Researcher: The surface this nanobody covers is a largely hydrophobic helical stretch, with adjoining loops, on a hexosyltransferase from seed plants.

The target is MNCFGGNDQNDEAKFRNPKFVSLLNHLRFYLPEIHPSLEKVVLLDDDVVVQKDLTVLFSLDLHGNVNGAVETCLEGFHRFYRYLNFSDTRISAKFDPQACGWAIGMNIFDLIAWKRANVTSRYHNWQEQNADRMLWKTGTLPAGLLTFYGLVEPLDRRCMCLV

The starting binder is QVQLVESGGGLVQAGGSLRLSCAASGYTSSIVVMGWFRQAPGKEREGVAAMILKVGVTLYADSVKGRFTISRDKGKNTVYLQMDSLKPEDTATYYCAALVVQGRDLLASQWGQGTQVTVSS

This is the structural model for those sequences.
Amino acid sequence: MNCFGGNDQNDEAKFRNPKFVSLLNHLRFYLPEIHPSLEKVVLLDDDVVVQKDLTVLFSLDLHGNVNGAVETCLEGFHRFYRYLNFSDTRISAKFDPQACGWAIGMNIFDLIAWKRANVTSRYHNWQEQNADRMLWKTGTLPAGLLTFYGLVEPLDRRCMCLV
Amino acid sequence: QVQLVESGGGLVQAGGSLRLSCAASGYTSSIVVMGWFRQAPGKEREGVAAMILKVGVTLYADSVKGRFTISRDKGKNTVYLQMDSLKPEDTATYYCAALVVQGRDLLASQWGQGTQVTVSS
Repeated sequence: MNCFGGNDQNDEAKFRNPKFVSLLNHLRFYLPEIHPSLEKVVLLDDDVVVQKDLTVLFSLDLHGNVNGAVETCLEGFHRFYRYLNFSDTRISAKFDPQACGWAIGMNIFDLIAWKRANVTSRYHNWQEQNADRMLWKTGTLPAGLLTFYGLVEPLDRRCMCLV
Repeated sequence: QVQLVESGGGLVQAGGSLRLSCAASGYTSSIVVMGWFRQAPGKEREGVAAMILKVGVTLYADSVKGRFTISRDKGKNTVYLQMDSLKPEDTATYYCAALVVQGRDLLASQWGQGTQVTVSS
């Protein structure tokens, strides 16, 4: 299903002050523990209004990846260097500053692949490394960029029209 | 259906303590997360603390870590927020919230009515 010409493309949330990170947003890193029997989850921002049937998102093949997300670097120019401290060797040694970011407002998670890849443990490891706040200051997206690195399935940008 | 009732709010001087309670009733077996949010006048609602009930994992906002403790009664569907070393910036309406399973694959939030906490200097 293609969704072109939608009216739900609002990027305002990506420019919110990073220090006002919602505790609810961090719960997303615990989805398999929150509901162990779920195999796939569509997670939407709380200000999103569903306008069409979301069934097609559950049928998308993530090709073994964990996080289906819409990339933001083509039109919004949002790349890793905007969110992560590339002056720190823990970041610069492992990541491409030009790697594409993705939109946090709609995610499709394969929880079977999540458990296989130990995603919650990856999240804990990056949070521990960022105890000094030198890798990023605050925010769910920077943590997500690191946690899901190599595990993201790019979705057609027009999937945002469903919401 | 799940209903949440908060209690324990009030007025306290800076440095003091309060304990909030949230009693859940109804289909409480469907609750997978319980937590606390707060909203100060003119600000957006923010998460304060949460507990994943099955495994006991707790999460806290950075601004309250070390000062606030979320806990639950064994055998009851009541969670608490112990708030110590209170500061004027903690003044807000505090809401209990639950994430509940609806059907096979839907999580929905349920909210309490809120309880006012006011911290005077």

How do they meet?

Modeller: All structures and outcomes here are computed predictions, not measurements. Numbering runs sequentially along each chain, with no antibody scheme. The binder's CDR1 and CDR2 lie over target L27, Y30 and I34, and CDR3 reaches target H35 and L38. In the framework, F37 rests on target L24 and D62 forms a salt bridge with target R133. Each variant is compared with the reference, the best design up to that point.

Researcher: Do the binder changes I52→V, V101→F and L107→Y weaken binding?

Modeller: Yes, they are predicted to. In the reference, I52 sits against target L27, Y30 and I34, V101 meets target H35, and L107 grazes target I34 and H35. The variant has no reliable pose, so its contacts cannot explain the loss.

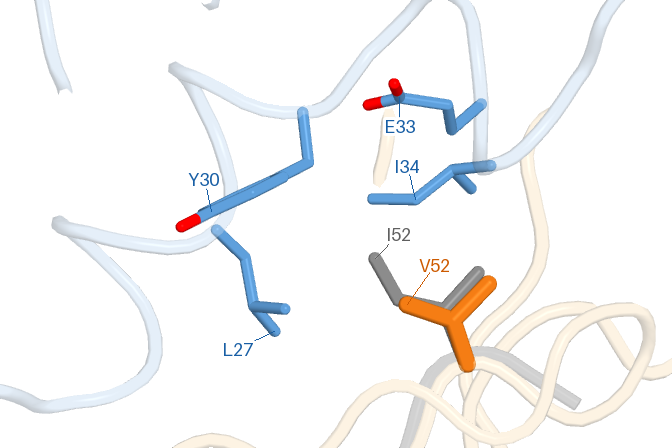
I52→V laid onto the earlier pose near target L27, Y30 and I34, with the old side chain gray, the new one orange and target residues blue. In every panel, a dashed line is a polar contact in that particular model; the discussion ignores those that don't recur across predictions.

Researcher: Does L99→R, in CDR3, strengthen the hold on the target?

Modeller: No, predicted binding gets weaker. L99 has no stable contact, and with arginine the pose is uncertain. The position lies near target L24 and L27, where a charge is plausibly unwelcome.

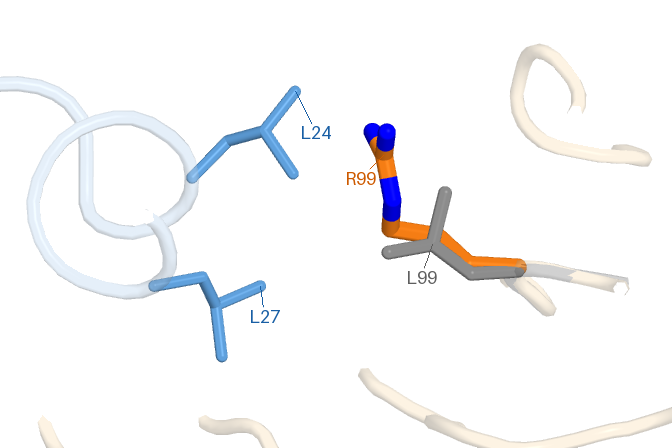
L99→R laid onto the earlier pose near target L24 and L27.

Researcher: Is the K54→R variant predicted to improve on the reference?

Modeller: Yes, and it becomes the reference. In CDR2, lysine only brushes target P36. Arginine rests against target P36 and E33, forming a salt bridge with E33 and a hydrogen bond to its backbone. Its broad guanidinium group probably suits this end of the helix by offering more donors at the same charge. Binder L99 also gains contact with target F20.

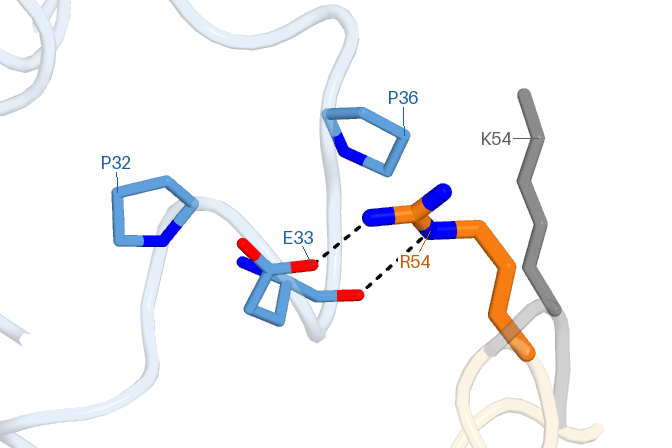
K54→R beside target P32, E33 and P36.

Researcher: Do V55→Y, L106→N and L107→W weaken binding?

Modeller: Yes, according to the prediction. Y55 adds a hydrogen bond to target E33, and W107 spreads over target F15, P18, I34 and H35. But N106 gives up leucine's contacts with target A13 and F15, binder V33 and I52 leave target I34, and R54 loses its backbone bond. The new bulk may displace useful contacts, though no single change can be blamed.

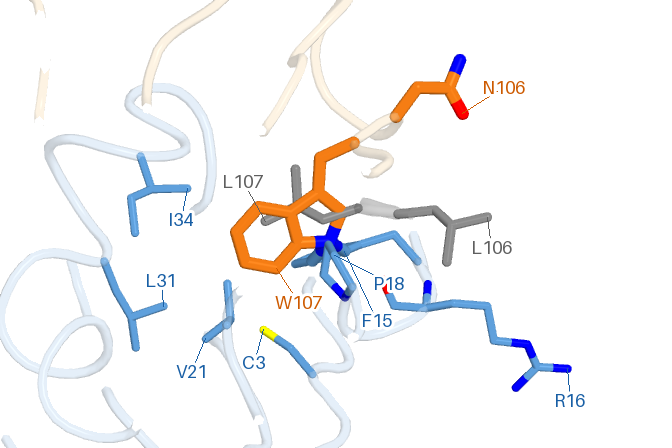
L107→W and L106→N with target F15, P18 and I34.

Researcher: Do V57→T and D105→R strengthen the binder's hold?

Modeller: Yes, modelled binding strengthens, and both carry forward. Threonine, close to valine in shape, keeps the contact with target Y30 while its hydroxyl bonds to target E33. Position 105 only skims target K14 either way. Binder L59 gains target L23 and R104 gains target A13, although R54 loses its salt bridge. The new hydrogen bond is a plausible cause, but the two changes are not separated.

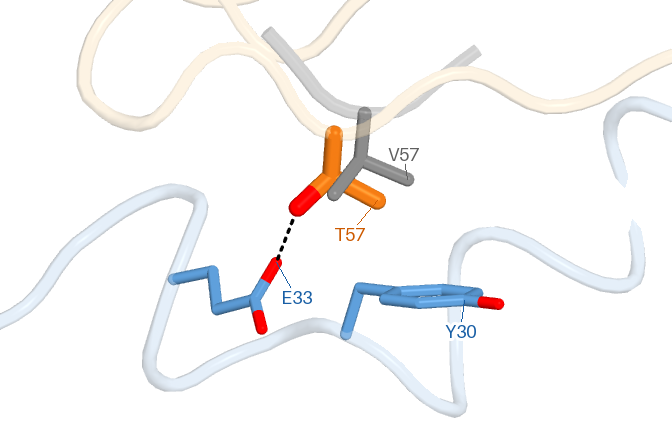
V57→T beside target Y30 and E33.

Researcher: Is the variant with I52→V, V55→I and V101→L an improvement?

Modeller: No, it is a predicted step backward. I52 touches target L27, Y30, E33 and I34, whereas the shorter valine keeps only I34. Positions 55 and 101 retain target E33 and H35 respectively, and binder R104 loses its bond to the target N10 backbone. Thinner packing at 52 is the likeliest cause, though it is not isolated.

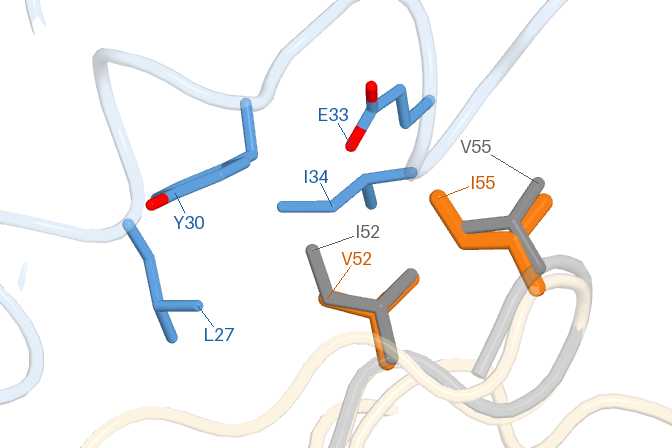
I52→V and V55→I with target L27, Y30, E33 and I34.

Researcher: Does A108→P, in CDR3, weaken binding?

Modeller: No, predicted binding looks unaffected, and the reference stays. Alanine grazes target P18, while proline settles against target N17 in a shifted pose. Binder S109 and W111 pick up target K19 and A97 meets target F20, but R104 leaves target N10 and A13. The gains and losses seem to cancel.

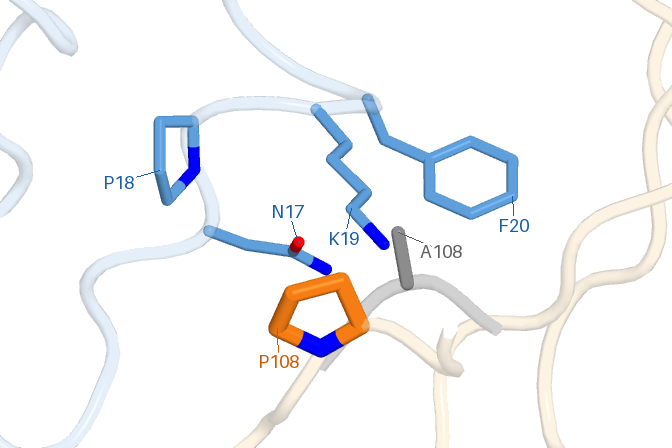
A108→P near target N17, P18, K19 and F20.

Researcher: Does L99→T strengthen the hold?

Modeller: No, computed binding gets weaker. Leucine lightly touches target L27, and threonine just reaches target F20. As the pose moves, binder F37 takes over target L23 from L59, and R104 leaves target N10 and A13. Together with the arginine result, this suggests that position 99 prefers a nonpolar side chain.

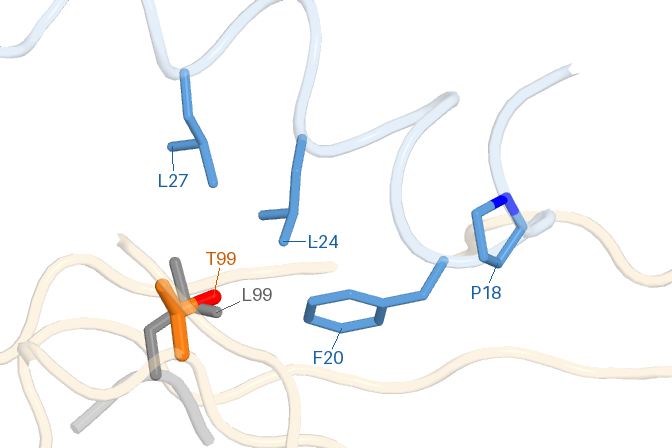
L99→T near target F20, L24 and L27.

Researcher: Is A108→S expected to improve on the reference?

Modeller: No, it is expected to fall behind. Serine loses alanine's faint contact with target P18, and the binder shifts. L59 leaves target H26, and R104 again leaves target N10 and A13, this time without the compensation seen with proline. Why so small a change moves the pose is unclear.

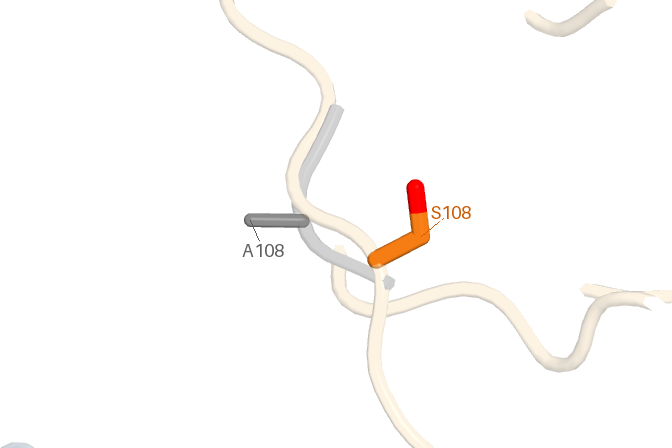
A108→S, with the old binder laid onto the new pose and no target residue close enough to draw.

Researcher: Do R54→A, T57→L and R104→H weaken binding?

Modeller: Yes, the prediction is weaker. A54 gives up target P36 and scarcely reaches target E33. L57 keeps target Y30 but has no hydroxyl for E33. H104 loses arginine's contacts with target N10, E12 and A13. The pose also shifts, pulling binder L59 off target H26 and L106 off target F15. Any of these losses could contribute.

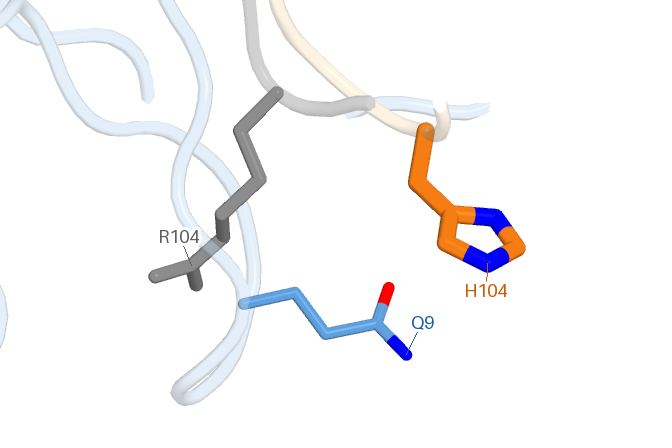
R104→H near target Q9, with the old binder laid onto the new pose.

Researcher: Does L59→W, in CDR2, strengthen the hold?

Modeller: No, predicted binding gets much weaker. Leucine nestles among target L23, H26, L27 and Y30, and tryptophan keeps only H26 and L27. The binder moves, and although F37 gains target L23, V101 loses target H35 and R104 loses target N10 and A13. The rigid indole is probably too large for this niche between helical turns.

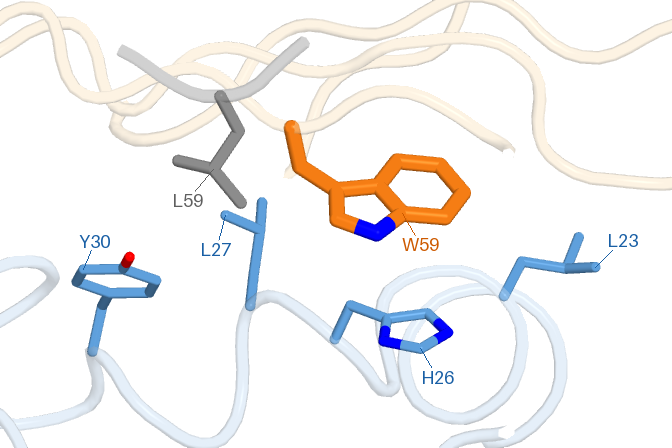
L59→W among target L23, H26, L27 and Y30.

Researcher: Is the variant with V55→T, V100→D and R104→G an improvement?

Modeller: Yes, a large predicted improvement, and it is the new reference. T55 keeps valine's contact with target E33 and adds a hydrogen bond. D100 bonds to target H35, where valine had no lasting partner. G104 trades target N10, E12 and A13 for a backbone-to-backbone bond with target L44.

In the shifted pose, binder R105 reaches target L44 and the D45 backbone, V33 gains target L27, and L106 leaves target F15. Glycine's small size and flexibility may let CDR3 lie along the target strand, but the credit belongs to the three changes together.

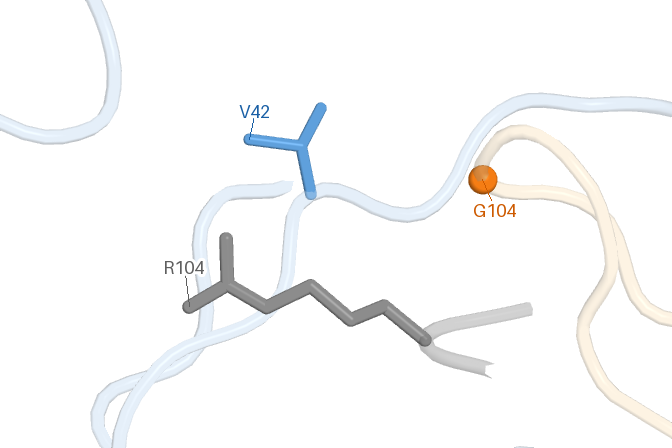
R104→G near target V42, with the old binder laid onto the new pose.

Researcher: Does L106→I weaken binding?

Modeller: Yes, it does in the prediction. Leucine now lies against target L27, R28 and L43, bridging helix and strand, whereas isoleucine touches only target F15. The two are equal in size, so branching nearer the backbone probably spoils the fit.

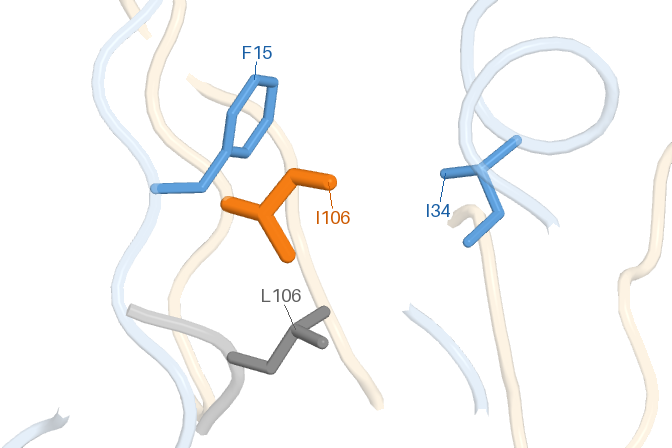
L106→I near target F15 and I34, with the old binder laid onto the new pose.

Researcher: Do A50→V, T57→V and R105→A strengthen the hold?

Modeller: No, modelled binding gets far weaker. V50 makes fuller contact with target L23, but V57 keeps target Y30 without the bond to E33. A105 loses arginine's packing on target L44 and its bonds to the target D45 and V48 backbones. The pose shifts, binder I52 swaps target E33 for L27, and the T55 and D100 hydrogen bonds break. The extra nonpolar contact apparently cannot offset losing so many polar anchors.

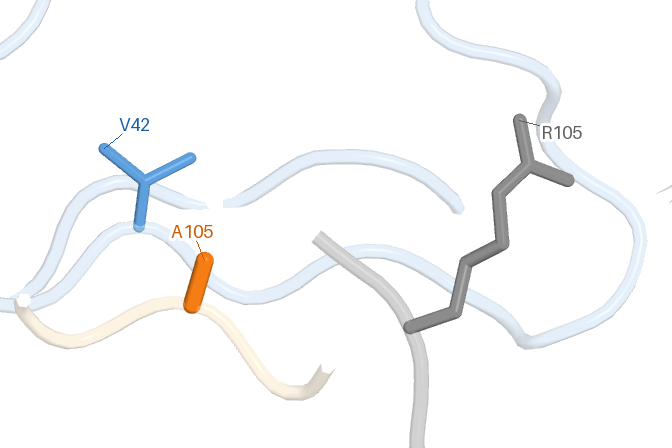
R105→A near target V42, with the old binder laid onto the new pose.

Researcher: Is the variant with L99→I, V101→L and S109→T an improvement?

Modeller: Yes, a predicted improvement, and all three are kept. I99 adds target L27 to leucine's contact with L24, and L101 moves from target H35 to V41. Position 109 has no steady contact before or after. Framework F37 and R45 gain target F20, and framework E46 gains target K19, while binder L59 loses target L23. Fuller hydrophobic packing is a reasonable explanation, without singling out one change.

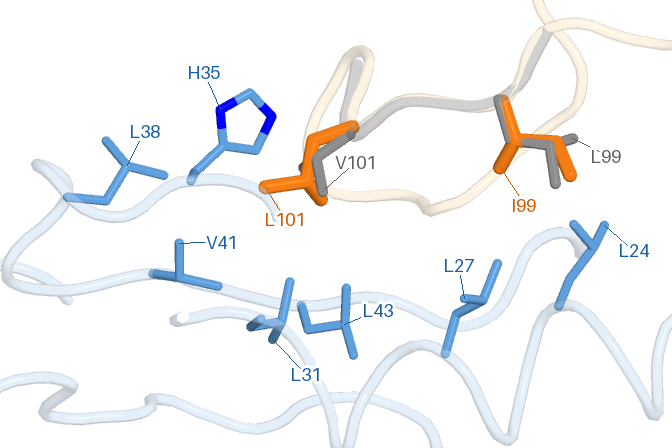
V101→L and L99→I with target L24, L27, H35 and V41.

Researcher: Which design is best overall?

Modeller: That last variant, which has a confidently modelled interface and is predicted to bind far better than the start. It carries K54→R, V55→T, V57→T, L99→I, V100→D, V101→L, R104→G, D105→R and S109→T.

Its sequence is QVQLVESGGGLVQAGGSLRLSCAASGYTSSIVVMGWFRQAPGKEREGVAAMILRTGTTLYADSVKGRFTISRDKGKNTVYLQMDSLKPEDTATYYCAAIDLQGGRLLATQWGQGTQVTVSS

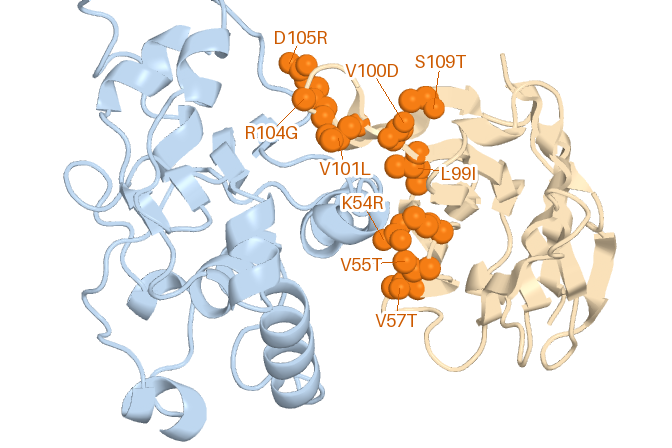
The final complex, with the target pale blue, the binder pale orange and side chains that differ from the start as orange spheres.

Researcher: What does this target want from a binder?

Modeller: The predictions favor well-fitted aliphatic side chains over its hydrophobic face: binder I52, L59, I99 and L106 around target L27, with L101 on target V41 and the framework covering target F20. At the edges they favor hydrogen bonding, from binder R54, T55 and T57 to target E33 and from D100 to target H35. In CDR3 they favor G104 and R105, which engage the target backbone at L44 and V48.

The clearest things to avoid are tryptophan at binder position 59, arginine or threonine at 99, isoleucine at 106 and serine at 108. Shortening I52 or removing the polar groups at 54, 57 and 105 also looks unfavorable, though that evidence comes only from combined changes.